Antibody mutations against a DUF4406 protein

The target is a DUF4406 domain-containing protein from Bacteroidales.

Target sequence: MRVYISGKITGLPFDEVENNFNAAQMRLEEEGFAVVNPLDNGMPPGGKWIEHMKADIKLLMECDTIYLLNNWKHSEGAIIERYLAISLGYDVIEQIK

Starting antibody Fv, each chain numbered sequentially: VH: QVQLVQSGAEVKKPGSSVKVSCKASGGIFSLAAISWVRQAPGQGLEWMGWIIVRYGTTNYAQKFQGRVIITADESSNTAYMELNSLKSEDTAVYYCAKMLIFSDYYYGKMYGGAMYIWGQGTMVTVSS VL: DIVLTQTPLSLPVSLGDQASISCRSSQSLLSSNGSNYLHWYLQKPGQSPKLLIYKASNRASGVPDRFSGSGSGTDFTLKISRVEAEDLGVYFCSQSSEDGRITFGAGTKLELK

A model of the two together, with the target as the first chain:
Amino acid sequence: MRVYISGKITGLPFDEVENNFNAAQMRLEEEGFAVVNPLDNGMPPGGKWIEHMKADIKLLMECDTIYLLNNWKHSEGAIIERYLAISLGYDVIEQIK
Amino acid sequence: QVQLVQSGAEVKKPGSSVKVSCKASGGIFSLAAISWVRQAPGQGLEWMGWIIVRYGTTNYAQKFQGRVIITADESSNTAYMELNSLKSEDTAVYYCAKMLIFSDYYYGKMYGGAMYIWGQGTMVTVSS
Amino acid sequence: DIVLTQTPLSLPVSLGDQASISCRSSQSLLSSNGSNYLHWYLQKPGQSPKLLIYKASNRASGVPDRFSGSGSGTDFTLKISRVEAEDLGVYFCSQSSEDGRITFGAGTKLELK
Repeated sequence: MRVYISGKITGLPFDEVENNFNAAQMRLEEEGFAVVNPLDNGMPPGGKWIEHMKADIKLLMECDTIYLLNNWKHSEGAIIERYLAISLGYDVIEQIK
Repeated sequence: QVQLVQSGAEVKKPGSSVKVSCKASGGIFSLAAISWVRQAPGQGLEWMGWIIVRYGTTNYAQKFQGRVIITADESSNTAYMELNSLKSEDTAVYYCAKMLIFSDYYYGKMYGGAMYIWGQGTMVTVSS
Repeated sequence: DIVLTQTPLSLPVSLGDQASISCRSSQSLLSSNGSNYLHWYLQKPGQSPKLLIYKASNRASGVPDRFSGSGSGTDFTLKISRVEAEDLGVYFCSQSSEDGRITFGAGTKLELK
């Protein structure tokens, strides 16, 4: 079972972004999930939002489950990823808090 | 659960080589970063190097450059650390560990990582 | 390489004491993205190391809240609010900011008086 972590990146200090995604990765791996973390999407420096979004969607396509961070509702990218995952029949897990 | 299981203890002669294996179960090995750390008896931790499995990219501590080779085999979910030209001071427990990868999302720079899942260690003894 | 200097090297305590361990870096560990790439590990006798704190102040999963990390730049501190028997062992700080290379401090042994 491969889980994609989805949440807000743009508009937050990157230290906070890194903390949010890595904490989720550690927690999910402890529970036995195979985790895909989009912070390692391989984008070249200076990439535009749309190019990051395309790379992240490719990673999402390798999964069967989406994990929604608490801030997903405030992220255009996470909203898109959630809609796509639900439309494709993924399991959906929401972060508790 | 993600687990790392290492090969058994080895006794080696000076001048020989050792290759320690680290088998991952759980997680996605192709996306993993695996670090190798050793600890001589009664001493502290010494980082040797890491590999990013997907790209085969390695980074070695300066002290071990030219003597250590870190590899990964995705078909068996196994990382390897080979240390050549062994000396008695290479007697140590050798650990593999999975890293949280830290990078600059926008610039692709790697800051190594924090080792959050550790193998059980492999004792390597180098004696004549 | 970045050198990490831990003090003290040995810290005798009684159970229930507050403990504080320092790690000083030869170079700033504060990256341009605002992260301090300084981590803390505990190695209990006969065990592999375990991650306690990453990026100066973030507790790893399953780590009790009596452990806290603080600091920025070159000076970092690990605090244990009430030492328990299971906390005894050797504490290492580690950095991962120099060109992706990793170094460790020499360790601080937390032991009973």

All structures and binding outcomes here are computed predictions, with no experimental measurements behind them.

Heavy S30 in CDR-H1 has no stable target contact. With S to R at position 30, does the mutant retain less affinity than the starting design?

Prediction: No, about the same. The arginine forms a salt bridge with target E62 but sits near target R2, so attraction and repulsion may cancel. The starting design remains the current lead.

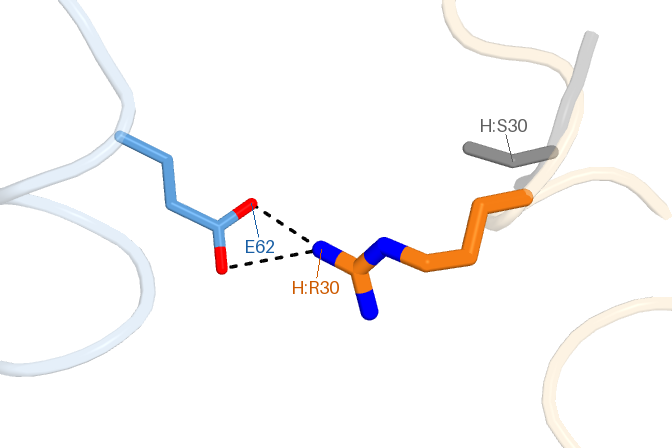
Heavy S to R at position 30 with target E62, showing the old side chain in gray, the new in orange and the target in blue. Here and below, any dashes link polar atoms that lie close in one sampled model; the discussion ignores those that don't recur across predictions.

Heavy I28 rests against target R2, A34 and V36. Light S35 hydrogen-bonds to target D15 and E18, and light S61 contacts target M26 and E30. After I to T at 28, S to L at 35 and S to T at 61, is binding more or less avid?

Prediction: Less avid, it seems, with no reliable placement on the target. Reduced nonpolar packing at 28 or lost hydrogen bonding at 35 could be responsible.

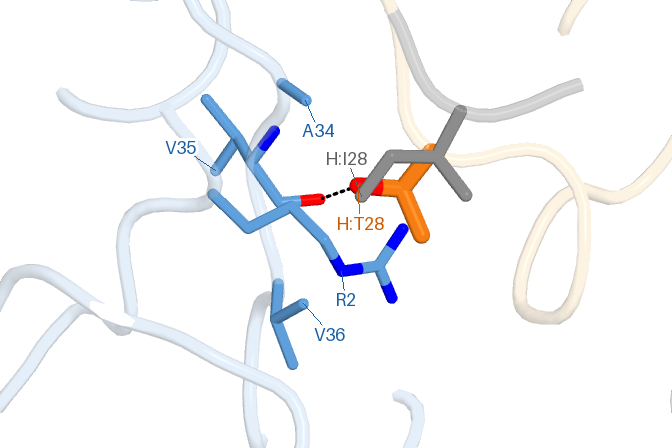
Heavy I to T at 28, with target R2, A34, V35 and V36.

In CDR-H3, heavy Y106 meets target G46 and H52, while heavy Y116 lies against target M26 and hydrogen-bonds to E29. Light A60 grazes target M26. What do Y to I at both 106 and 116, plus A to N at 60, do to binding?

Prediction: They weaken it greatly, leaving the binding geometry uncertain. Isoleucine lacks tyrosine's ring and hydroxyl, which may matter beside target E29.

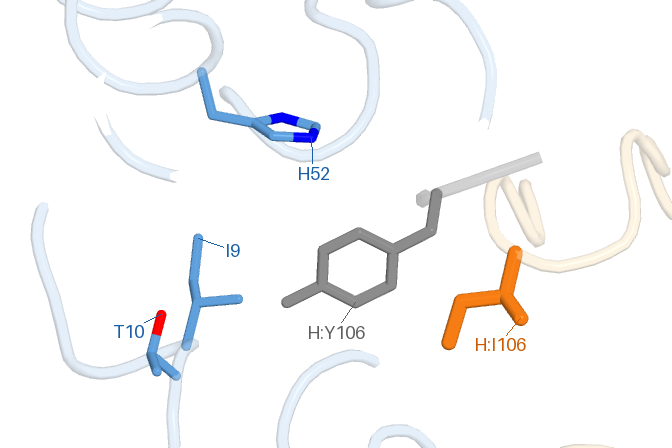
Heavy Y to I at 106, overlaid on the earlier pose, with target I9, T10 and H52.

Heavy S103 brushes target F14, E18 and L39, light Y37 hydrogen-bonds to target E18, and light S61 meets target M26 and E30. With S to I at 103, Y to D at 37 and S to T at 61, is less affinity retained?

Prediction: No, roughly the same. Heavy I103 packs against target F14 and L39, and light T61 against target E30. Light D37 loses contact, and heavy Y105 shifts toward target P45. Gains and losses plausibly balance, and the current lead stays.

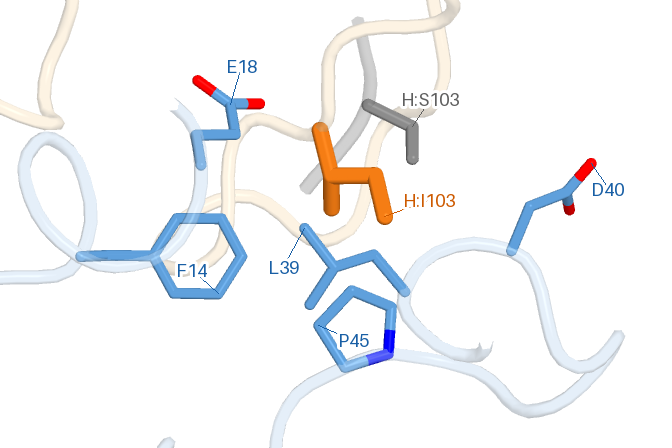
Heavy S to I at 103, with target F14, E18 and L39.

Heavy L100 in CDR-H3 sits against target N22 and M26, and light N33 against target F14. After L to R at 100 and N to S at 33, is binding more or less avid?

Prediction: Much less avid, it seems, and no dependable complex emerges. A charge may fit poorly against methionine, though shortening light 33 could also contribute.

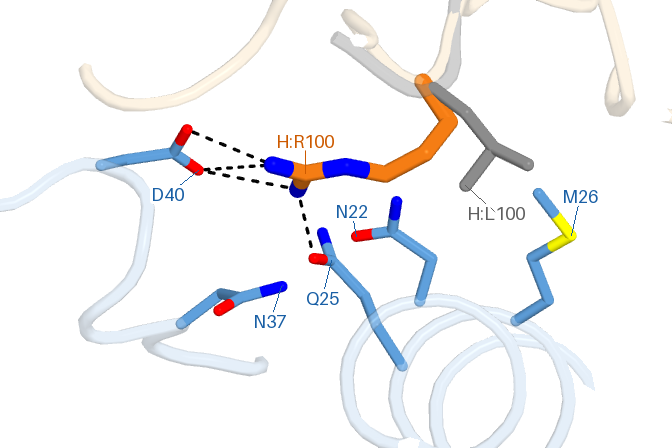
Heavy L to R at 100, with target N22, Q25 and M26.

Light framework residue Y54 leans on target M26. What does Y to F at position 54 do to binding?

Prediction: Nothing notable. Phenylalanine keeps the contact, suggesting that the hydroxyl is dispensable. The current lead keeps tyrosine.

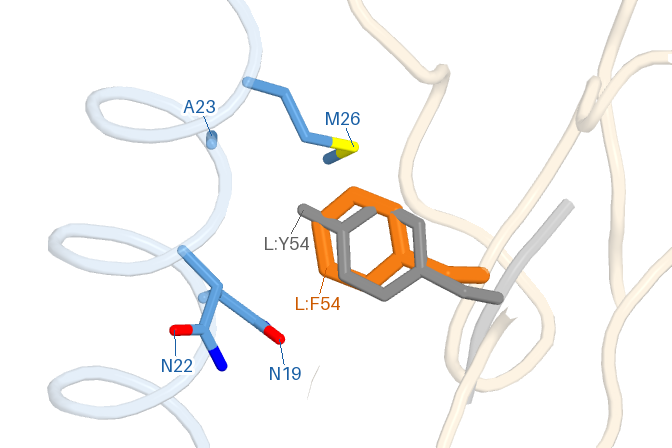
Light Y to F at 54, with target N22, A23 and M26.

Heavy Y105 nestles among target I9, F14, L39 and H52, hydrogen-bonding to N41 and D56. Heavy L100 meets target N22 and M26, and heavy Y107 skims target P45. With L to W at 100, Y to L at 105 and Y to M at 107, is less affinity retained?

Prediction: Yes, far less, with no trustworthy pose. Leucine cannot reproduce tyrosine's hydrogen bonds, and tryptophan may crowd position 100.

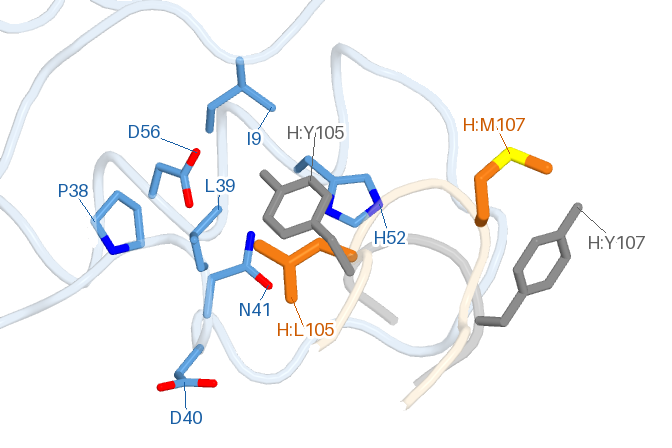
Heavy Y to L at 105 and Y to M at 107, with target I9, L39, H52 and D56.

Heavy F102 in CDR-H3 lies against target E18. After F to Y at position 102, is binding more or less avid?

Prediction: Apparently neither. The ring packs as before and the hydroxyl finds no target partner, so phenylalanine stays.

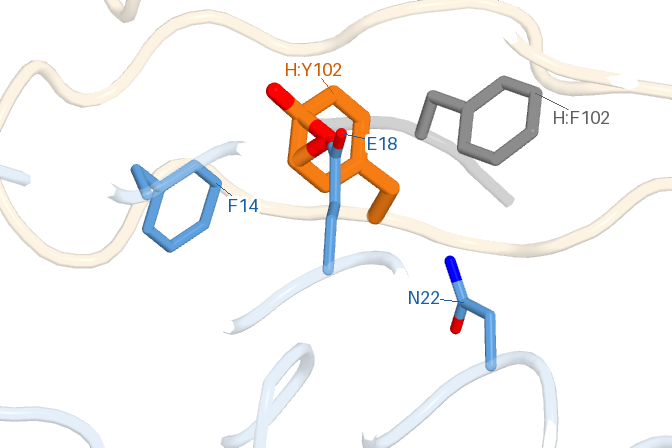
Heavy F to Y at 102, with target F14, E18 and N22.

Heavy L31 in CDR-H1 touches target V36, while heavy M110 has no lasting target contact. What do L to H at 31 and M to F at 110 do to binding?

Prediction: They strengthen it, and this mutant becomes the current lead. Heavy H31 hydrogen-bonds to target E62, while heavy F110 still lacks a stable contact. Heavy R54 gains a bond to the target D40 backbone, and heavy Y106 leaves target H52. Pairing histidine with an acid may help, but neither mutation is tested alone.

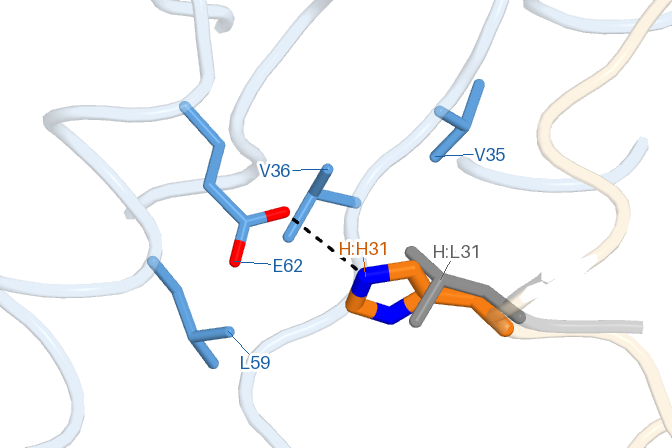
Heavy L to H at 31, with target V36, L59 and E62.

Heavy I28 now rests on target R2, A34 and V35. Heavy I117 grazes target E29, and light Y54 covers target M26. With I to L at 28, I to V at 117 and Y to D at 54, is less affinity retained?

Prediction: Yes, far less, and placement is uncertain. Replacing a ring with an acid against methionine is the most drastic change and a plausible cause.

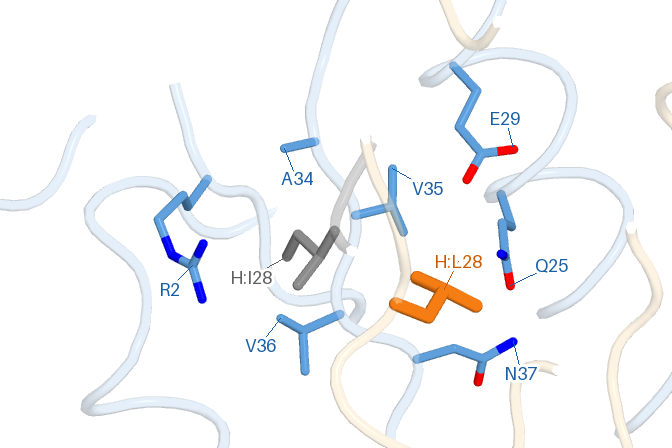
Heavy I to L at 28, overlaid on the earlier pose, with target R2, A34 and V35.

Heavy S103 lightly touches target F14, E18 and L39, as light A60 does target M26. After S to V at 103 and A to D at 60, is binding more or less avid?

Prediction: Much less avid, it seems, without a reliable pose. Isoleucine was tolerated at 103, so suspicion falls on light D60, a polar replacement beside target M26.

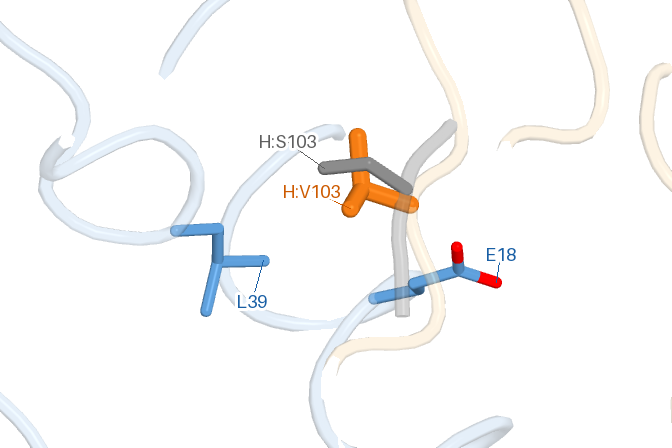
Heavy S to V at 103, overlaid on the earlier pose, with target E18 and L39.

Heavy Y106 now packs against target I9 and hydrogen-bonds to the backbones of T10 and G46. What does Y to G at position 106 do to binding?

Prediction: It strengthens binding, and glycine enters the current lead. It only brushes the target loop around N41 to P45, plus L39 and H52, while heavy Y105 loses its bond to target N41. These contacts do not explain the gain, though a more flexible CDR-H3 might.

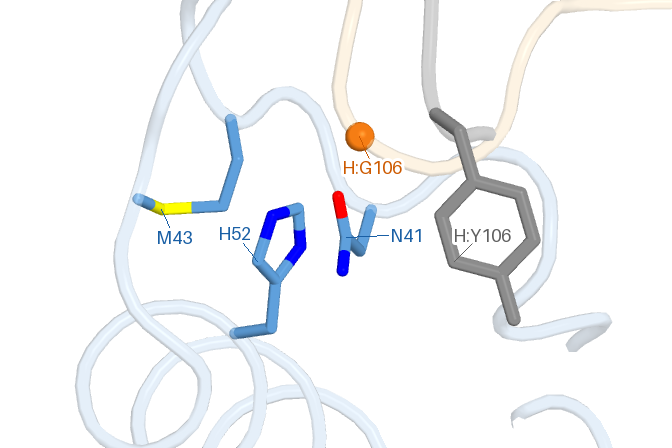
Heavy Y to G at 106, with the old binder overlaid on the new pose and target N41, M43 and H52.

Heavy R54 in CDR-H2 forms a salt bridge with target D40, and heavy L100 meets target N22 and M26. With R to S at 54 and L to K at 100, is less affinity retained?

Prediction: Yes, far less, with no convincing complex. Serine cannot keep the salt bridge, and lysine puts a charge where leucine packed. Either could be costly.

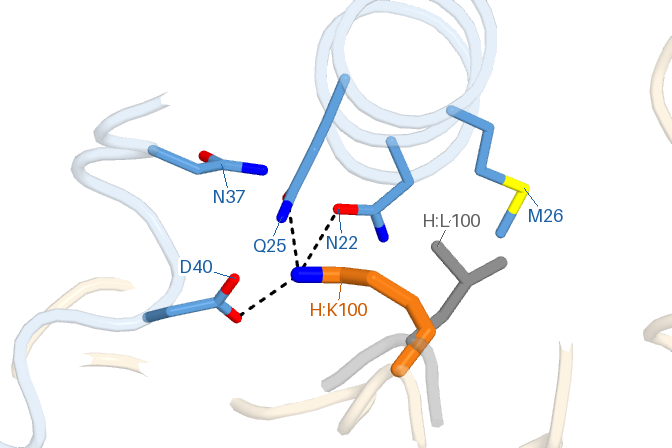
Heavy L to K at 100, with target N22, M26 and D40.

Heavy I28 contacts target R2 and A34. Light S35 hydrogen-bonds to target D15 and E18, and light K55 forms salt bridges with both. After I to V at 28, S to K at 35 and K to N at 55, is binding more or less avid?

Prediction: Much less avid, it seems. Heavy V28 keeps its contacts and light K35 takes over the salt bridges, but light N55 scarcely reaches target E18 and N19. Heavy Y105 also leaves target F14. The location of the positive charge appears to matter.

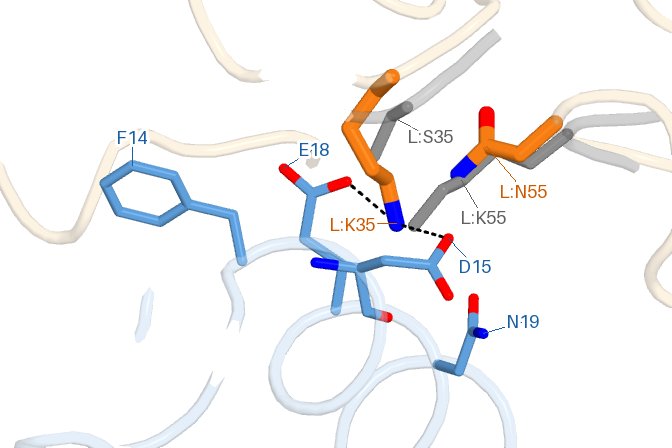
Light S to K at 35 and K to N at 55, with target D15, E18 and N19.

Heavy S30 has no stable contact, heavy S103 now hydrogen-bonds to the target L39 backbone, and heavy G106 skims the nearby target loop. What do S to R at both 30 and 103, plus G to Y at 106, do to binding?

Prediction: They strengthen it, and all three join the current lead. Heavy R103 forms a salt bridge with target D40, heavy Y106 regains target I9, T10 and G46, and heavy R30 has no steady partner. Since removing this tyrosine helped earlier, the salt bridge is a likely contributor, though it is not isolated.

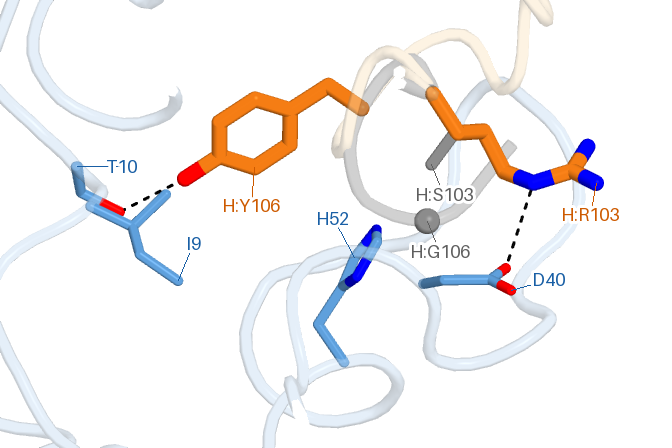
Heavy G to Y at 106 and S to R at 103, with the old binder overlaid on the new pose and target I9, T10 and D40.

Heavy I101 packs against target D40, heavy Y107 grazes target P45, and light S35 hydrogen-bonds to target D15 and E18. With I to V at 101, Y to P at 107 and S to N at 35, is less affinity retained?

Prediction: Yes, far less. Heavy V101 leaves target D40, heavy P107 makes only glancing contact, and light N35 touches target D15 without serine's hydrogen bonds. Light Y37 and K55 also lose contacts, suggesting a disturbed fit around the acidic pair.

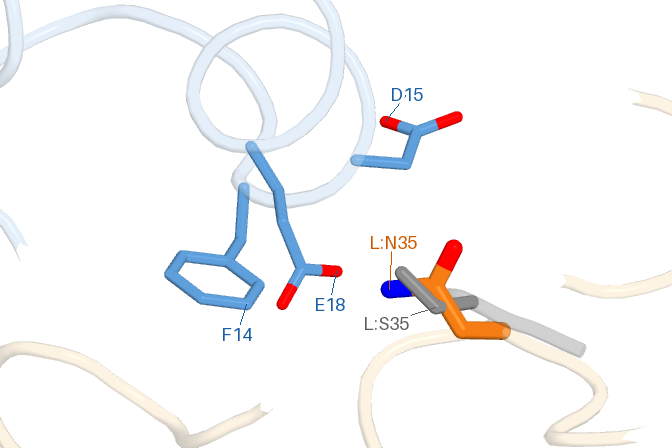
Light S to N at 35, with target F14, D15 and E18.

Heavy H31 bonds to target E62, heavy R103 pairs with target D40, and heavy Y116 contacts target Q25, M26 and E29. After H to A at 31, R to A at 103 and Y to S at 116, is binding more or less avid?

Prediction: Much less avid, it seems, and the pose is unresolved. Each mutation shortens a side chain that reached a target acid, so the cost may be shared.

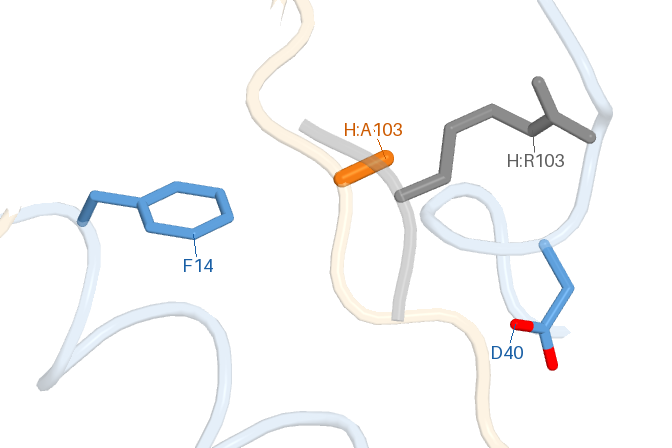
Heavy R to A at 103, with target F14 and D40.

The best design overall carries heavy R30, H31, R103 and F110, with Y106 restored. It is predicted to bind far better than the starting design, through a confidently modelled interface.

Final sequence: VH: QVQLVQSGAEVKKPGSSVKVSCKASGGIFRHAAISWVRQAPGQGLEWMGWIIVRYGTTNYAQKFQGRVIITADESSNTAYMELNSLKSEDTAVYYCAKMLIFRDYYYGKFYGGAMYIWGQGTMVTVSS VL: DIVLTQTPLSLPVSLGDQASISCRSSQSLLSSNGSNYLHWYLQKPGQSPKLLIYKASNRASGVPDRFSGSGSGTDFTLKISRVEAEDLGVYFCSQSSEDGRITFGAGTKLELK

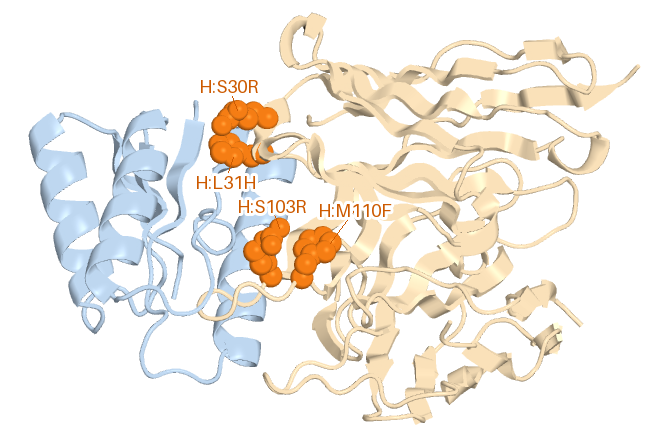
The final complex, with the target pale blue, the binder pale orange and side chains that differ from the start as orange spheres.

The predictions favor well-placed partners for this target's acids: light S35 and K55 for D15 and E18, heavy K98 and Y116 for E29, heavy R103 for D40, and heavy H31 for E62. They also favor nonpolar packing, with heavy L100 and an aromatic ring at light 54 against target M26, heavy I28 against target A34, and heavy Y105 among target I9, F14, L39 and H52, bonding to D56. Heavy 102 accepts phenylalanine or tyrosine, and heavy 106 can be glycine or tyrosine.

The predictions argue against charged side chains beside target M26, polar replacements for light A60, larger residues at light 35, and losing the tyrosines at heavy 105 and 116. These warnings all come from combined mutations, so each individual penalty remains an inference.